User: The target is a Spy/CpxP family protein refolding chaperone from Paraburkholderia: MKELHAELKITPAEEDQWAKVADVMRNHAKTVDDLIQRRHDNAQQQNAVENLQSWNEIARANAEGSKAMLDAFSALYTSMPDSQKKLADAAFRPTEAHTK

The starting nanobody is: QVQLVESGGGVVQTGDSLMLSCTVSGHFLFLPRMGWFRQTPRKQREFVAAISDEGDLTIYGNSVKGRFTVSRDNAKNMVYLRMNSLKPEDTAVYFCAVIDPSVVDVDDPDGYDYWGQGTQVTVSS

Predicted structure:
Amino acid sequence: MKELHAELKITPAEEDQWAKVADVMRNHAKTVDDLIQRRHDNAQQQNAVENLQSWNEIARANAEGSKAMLDAFSALYTSMPDSQKKLADAAFRPTEAHTK
Amino acid sequence: QVQLVESGGGVVQTGDSLMLSCTVSGHFLFLPRMGWFRQTPRKQREFVAAISDEGDLTIYGNSVKGRFTVSRDNAKNMVYLRMNSLKPEDTAVYFCAVIDPSVVDVDDPDGYDYWGQGTQVTVSS
């Protein structure tokens, strides 16, 4: 989060909206991390239905978190000047990792 | 370009402690979850530990639980593995890796996007 804040060159006027984006990102990450830990801890005790339920819980959490991040970030992005939007567009571009 | 560089490996005695470091560089949209794996020449990569983006959640493999501690210092872009009470069976090449955001099973090496080159840890009996 500190790195993205710097990369986007968040201004003092934008800090309140940035704080909402950061909170959404942290809450989403914590929710998913807790579910991943529970899945790991229960892996040897789950039957097939329970396994699918765990998968579904994580998928749902990711979908809800993505929506929340989109909403919060869209509000911030709309208020950005064009030069800052270009920084944001570059930061969100996919990396080489997906070509492997 | 993402790069991961492990360091701190070496030769130690049974019962010793050792701390491995992983320097994480590159552009990440979000601060990544990280994992540690280890490998011997004849075995599959074994899950050692995983750590959340802020370091507040950690997960350990059964063979190292209670002996190893994973931590991170995001200001320095470092991830650490402190290994206490080392045993000869801990001898391996240790790798740090970035967890793909879509991963649900942290102990599956196929879910990791970027790997370091590894650092050798050898524990003498």

How does it sit?

Reply: It lies mostly against helices. Numbering sequentially along each chain, its CDR1 meets target L4, E7, M25 and F92, while binder R33 pairs with target D33. CDR2 runs along target D33, Q37 and H40. In CDR3, V104 rests against target R39, W55 and I58, and D105 forms a salt bridge with that arginine. Every structure and outcome here is computed, not measured.

User: Does D53W in CDR2 reduce predicted affinity?

Reply: No, predicted affinity rises greatly. Binder D53 sits near target D33, a like charge. Tryptophan probably relieves that repulsion, and its backbone hydrogen-bonds to D33. The pose shifts, settling binder H27 against target E3, L4 and E7. This becomes the working design.

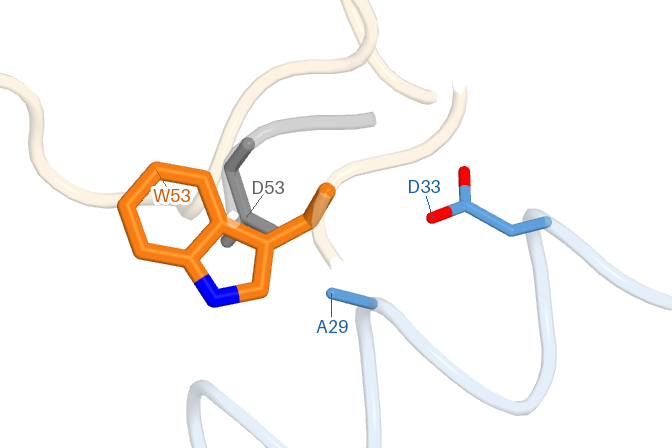
D53W by target A29 and D33, with old side chains gray, new ones orange and target residues blue. Here and below, any dashes link polar atoms that lie close in one sampled model; the description keeps to bonds found in a majority of the models.

User: Evaluate L29F, L31P and L57K together.

Reply: Predicted affinity decreases. In CDR1, F29 trades target L4 for M69 and F73, and P31 loses target M1 and R26. Binder K57 gains a salt bridge with target D34, but hydrogen bonds to target K2, Q37 and A91 disappear.

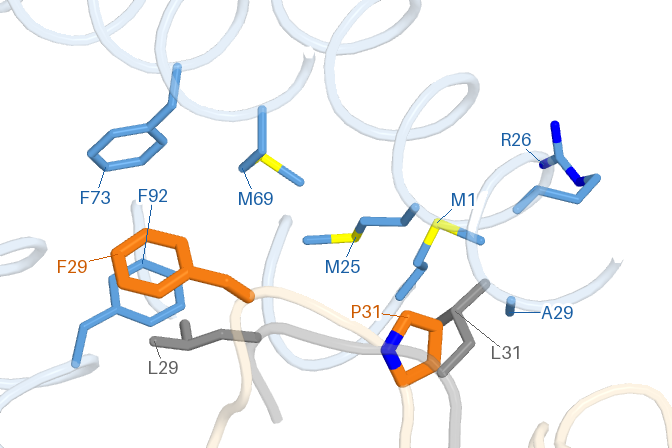
L29F and L31P with target M1, M25, R26, M69, F73 and F92.

User: Which should bind more tightly, the working design or a G26R, L57I, V104K variant?

Reply: The working design, by a wide predicted margin. The variant finds no reliable placement. Lysine at binder 104 would put positive charge beside target R39 and the hydrophobic W55 and I58, a plausible but unisolated cause.

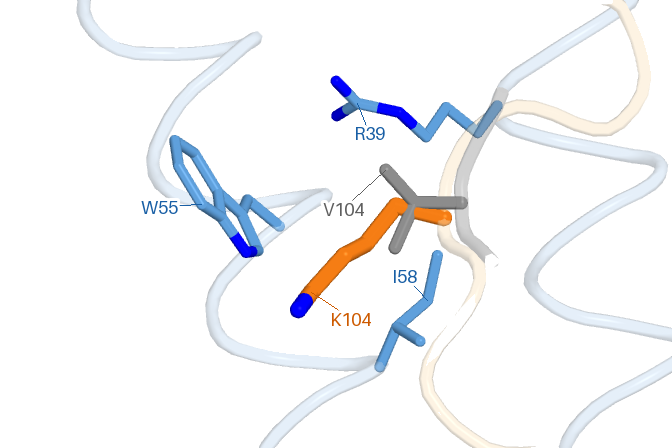
V104K with target R39, W55 and I58.

User: Do L31V, I59V and D110T weaken predicted binding?

Reply: Yes, it falls sharply. The shorter valines seem to lack reach: binder 31 loses target R26, though it meets A29, and binder 59 loses target Q37. Binder T58 also loses its bond to Q37. Neither residue at binder 110 makes lasting contact.

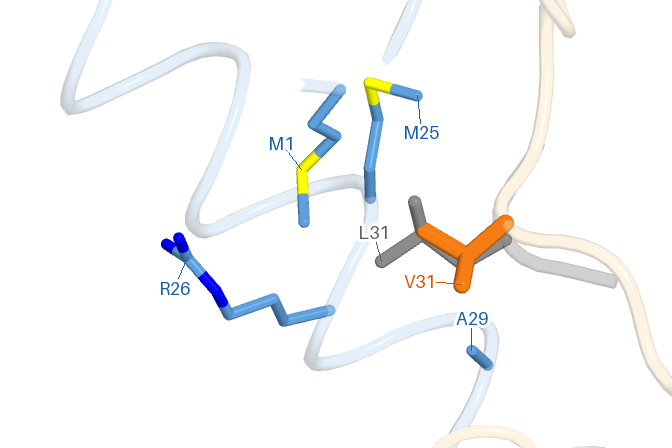
L31V with target M1, M25, R26 and A29.

User: Assess L31G, L57G and S102G.

Reply: Predicted affinity drops steeply. Binder L31 covers target M1, M25 and R26, whereas glycine only grazes M25 and A29. Binder G57 gives up target D33 and D34, and P101, beside the third swap, loses target H28 and N62. Lost packing and looser loops may both matter.

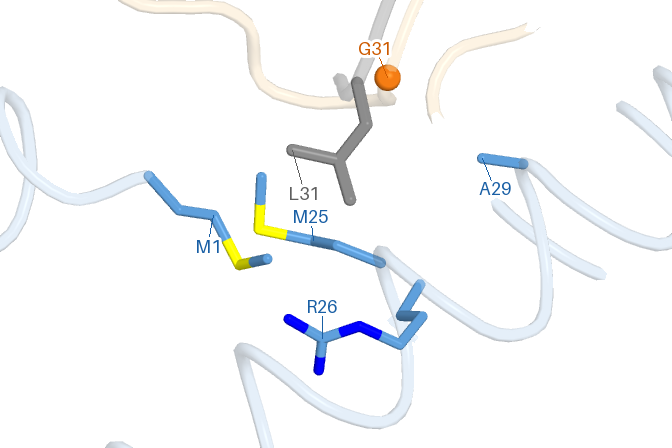
L31G with target M1, M25, R26 and A29.

User: How does P101L in CDR3 compare with the working design?

Reply: The working design is predicted to bind more tightly. Leucine keeps proline's contact with target H28 and backbone bond to N62, yet binder H27 loses target E3 and T58 loses target Q37. Proline's rigidity may help position the whole nanobody.

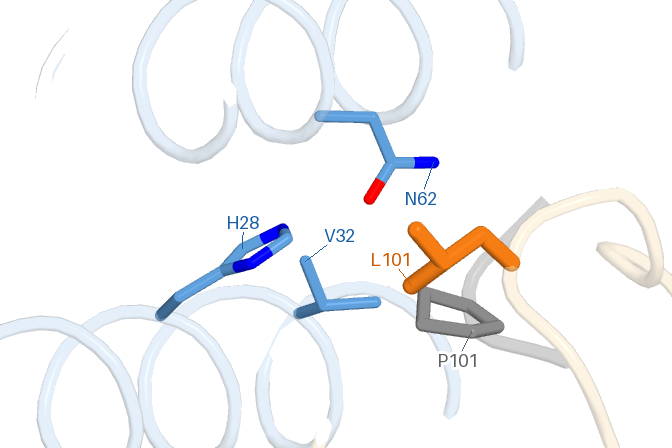
P101L with target H28, V32 and N62.

User: Do H27Y, L57G and Y114R lower predicted affinity?

Reply: No, it seems to increase, and all three join the working design. Like histidine, binder Y27 lies against target E3, L4, E7 and A91 and bonds to the A91 backbone. Its larger ring may fit better, but no swap is isolated. Binder G57 sheds most of leucine's packing, and R114 loses faint contacts with target T95 and H98.

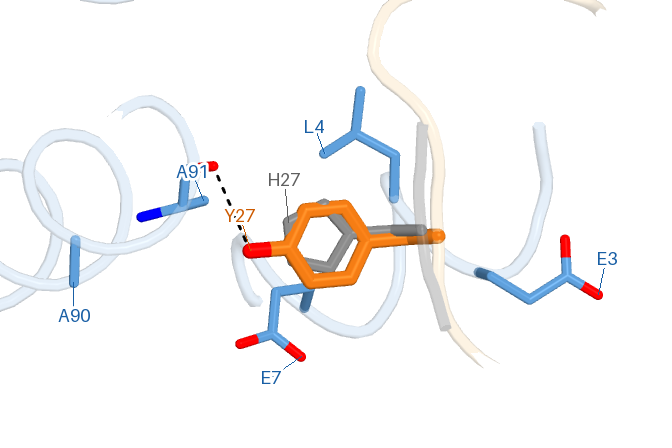
H27Y with target E3, L4, E7, A90 and A91.

User: What is the effect of S102N with Y112L?

Reply: Predicted affinity increases, so both CDR3 swaps carry forward. Binder 102 still only brushes target N62, and 112 has no stable contact before or after. The effect may be indirect, since binder F30 gains target H28 and M69, and W53 gains target A29.

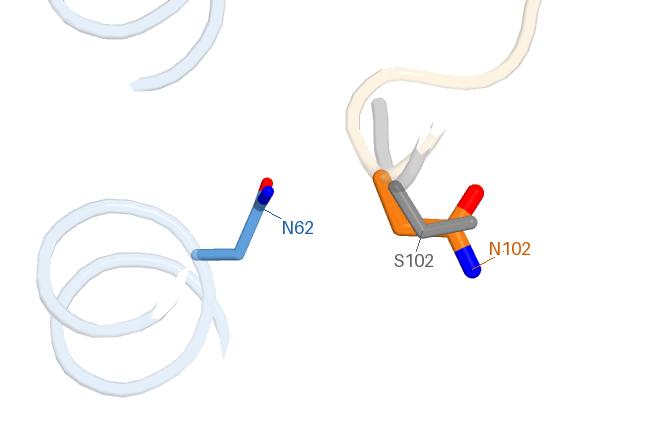
S102N beside target N62.

User: Which binds more tightly, an L29F, G57K variant or the working design?

Reply: Neither; the predictions look equivalent, so the working design stays. Binder F29 keeps target L4 and F92 and adds A91, while K57 forms a salt bridge with target D34. These extra contacts bring no evident net gain.

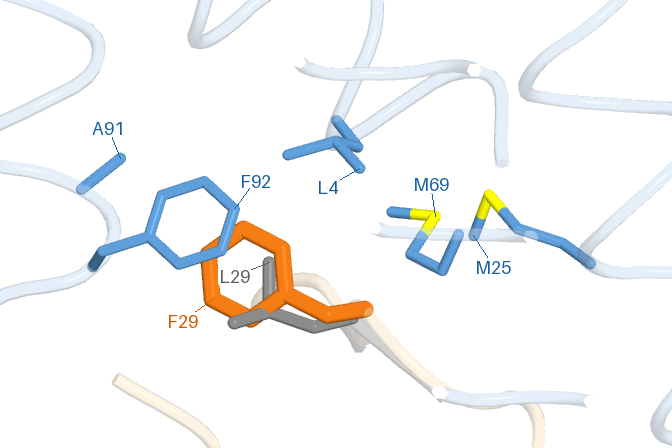
L29F with target L4, M25, M69, A91 and F92.

User: Do L29Y, S52D and I59T cost predicted affinity?

Reply: Yes, a great deal. Binder D52 puts negative charge against target D33, probably creating repulsion. Binder Y29 loses target L4, and T59 replaces packing on target Q37 with a hydrogen bond. Binder Y27 and T58 lose their bonds to target A91 and Q37.

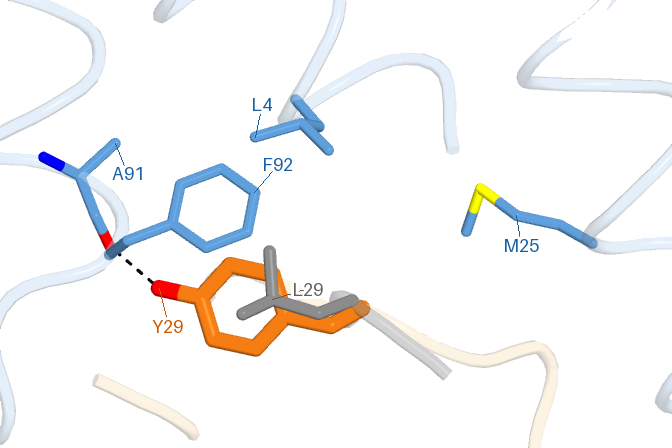
L29Y with target L4, M25, A91 and F92.

User: Evaluate F28R with D105E.

Reply: Predicted affinity decreases. Binder F28 hardly meets the target, whereas arginine reaches target L4 and F92 and pairs with E7. However, binder Y27 loses target E3, L4 and E7, perhaps crowded out. Binder E105 preserves the salt bridge to target R39.

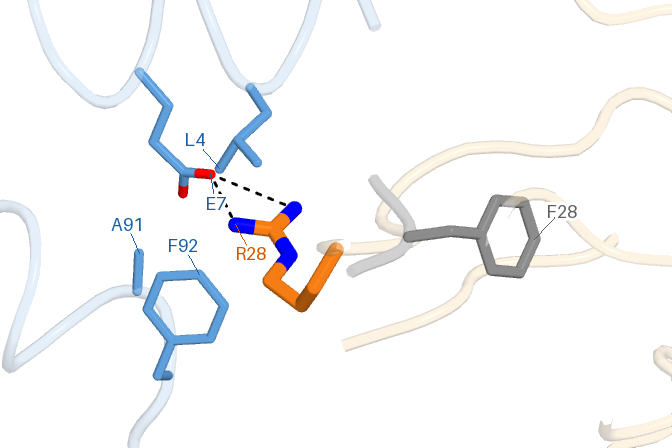
F28R with target L4, E7, A91 and F92.

User: Compare a Y27H, S52Y, V103L variant with the working design.

Reply: The working design is predicted to bind far better; the variant has no dependable pose. Earlier designs accommodate histidine at binder 27, so suspicion falls on added bulk at binder 52, against target D33, or 103, near target I36.

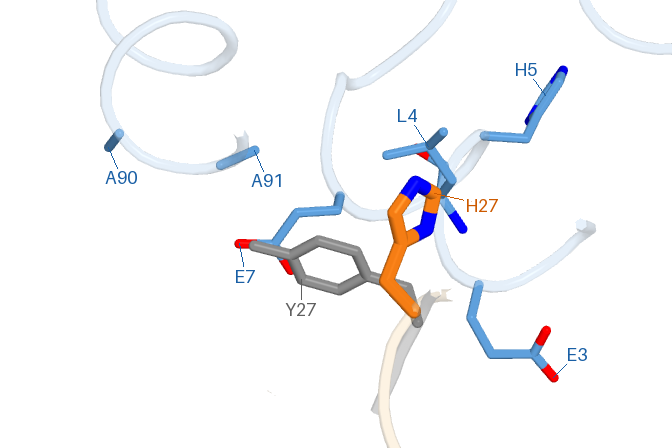
Y27H laid onto the earlier design's pose, with target E3, L4, H5, E7, A90 and A91.

User: Does W53T reduce predicted affinity?

Reply: Yes, severely. Threonine keeps target A29 and the backbone bond to D33, even adding another bond there, but binder Y27 loses target E3, L4 and its A91 bond. Removing the original charge therefore seems insufficient: tryptophan's bulk may support the pose.

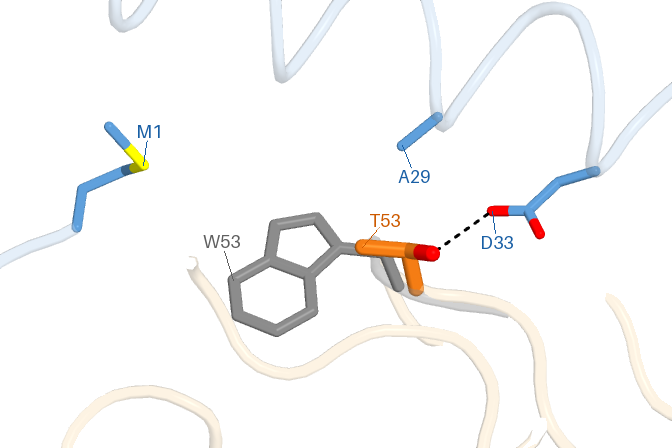
W53T with target M1, A29 and D33.

User: Assess Y27N, L29Y and E54P.

Reply: Predicted affinity falls heavily. Binder N27 hydrogen-bonds to target E7 and A91 but stops packing against E3 and E7. Binder Y29 leaves target L4 for M69 and F73, and position 54 remains peripheral. Polar bonds may be poor substitutes for a ring at 27, though the causes are entangled.

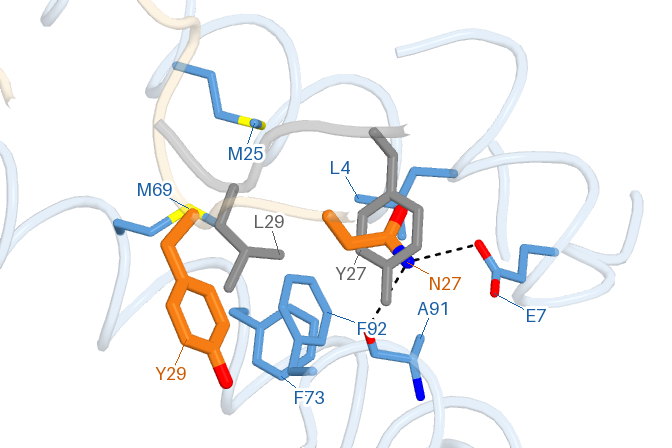
Y27N and L29Y with target L4, E7, M25, M69, F73, A91 and F92.

User: Which is tighter, G26Y or the working design?

Reply: The working design, in the predictions. Glycine skims target E3, and tyrosine adds only a glancing contact with M1. Meanwhile binder Y27 loses target A91 and F30 loses target H28. Glycine may permit a backbone shape that seats CDR1.

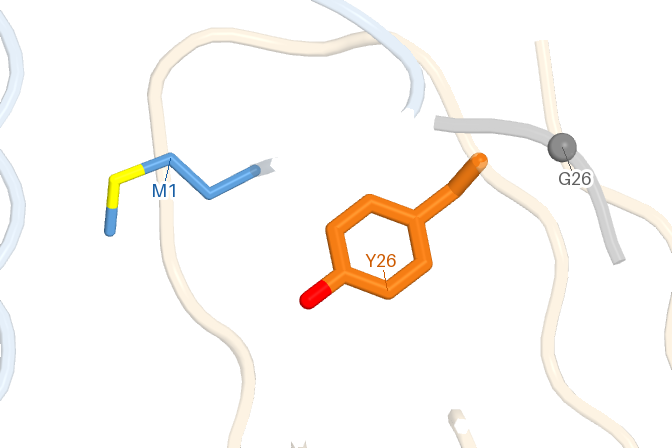
G26Y beside target M1.

User: Does N102L weaken predicted binding?

Reply: No, it seems steady, and the working design keeps asparagine. Leucine rests more fully against target N62, and binder D56 pairs with target K30, without clear benefit.

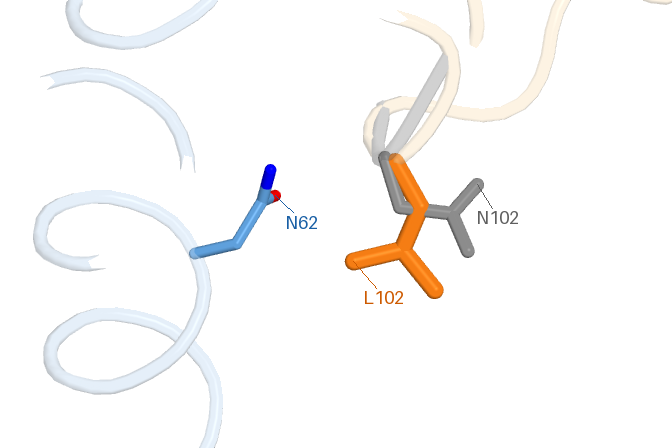
N102L beside target N62.

User: Evaluate G26E, W53Y and G57N.

Reply: Predicted affinity decreases. Binder Y53 retains tryptophan's contacts with target A29 and D33, N57 bonds to target D34, and E26 only grazes target E3. Binder D56 pairs with target K30 but nears the like-charged D34, and P101 loses target H28. The contacts single out no one cause.

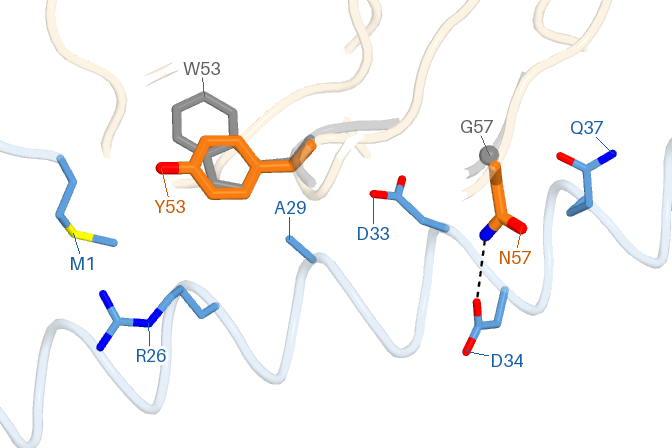
W53Y and G57N with target M1, R26, A29, D33, D34 and Q37.

User: Which design is best overall?

Reply: The one carrying H27Y, D53W, L57G, S102N, Y112L and Y114R. It has a confidently modelled interface and is predicted to bind far better than the start.

Its sequence is: QVQLVESGGGVVQTGDSLMLSCTVSGYFLFLPRMGWFRQTPRKQREFVAAISWEGDGTIYGNSVKGRFTVSRDNAKNMVYLRMNSLKPEDTAVYFCAVIDPNVVDVDDPDGLDRWGQGTQVTVSS

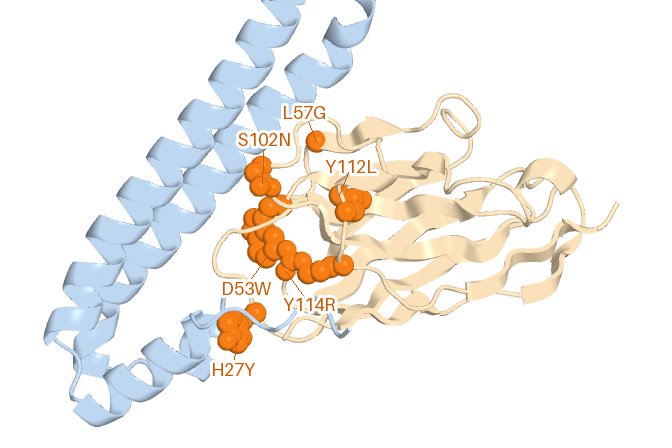
The final complex, with the target pale blue, the binder pale orange and side chains differing from the start as orange spheres.

User: What does this target want from a binder?

Reply: The predictions favor a large, uncharged side chain at binder 53, near target A29 and D33, with tryptophan the best tried. They also favor proline at 101 and glycine at 26, probably for loop shape.

Evidence from combined swaps points to an aromatic ring at binder 27 against target E3, L4, E7 and A91, leucine or phenylalanine at 29 against target L4 and F92, and leucine at 31 across target M1, M25 and R26. Binder F30 meets target H28 and M69. The favored design also keeps hydrophobic I59 by target Q37 and H40, and V104 by target W55 and I58, with salt bridges from binder R33 to target D33 and binder D105 to target R39. Binder 57 and 102 appear more tolerant.

The predictions argue against acidic residues facing target D33 and, less certainly, bulk at binder 52 or positive charge at 104. They also discourage adding salt bridges or hydrogen bonds at the expense of binder Y27's seating or T58's backbone bond to target Q37.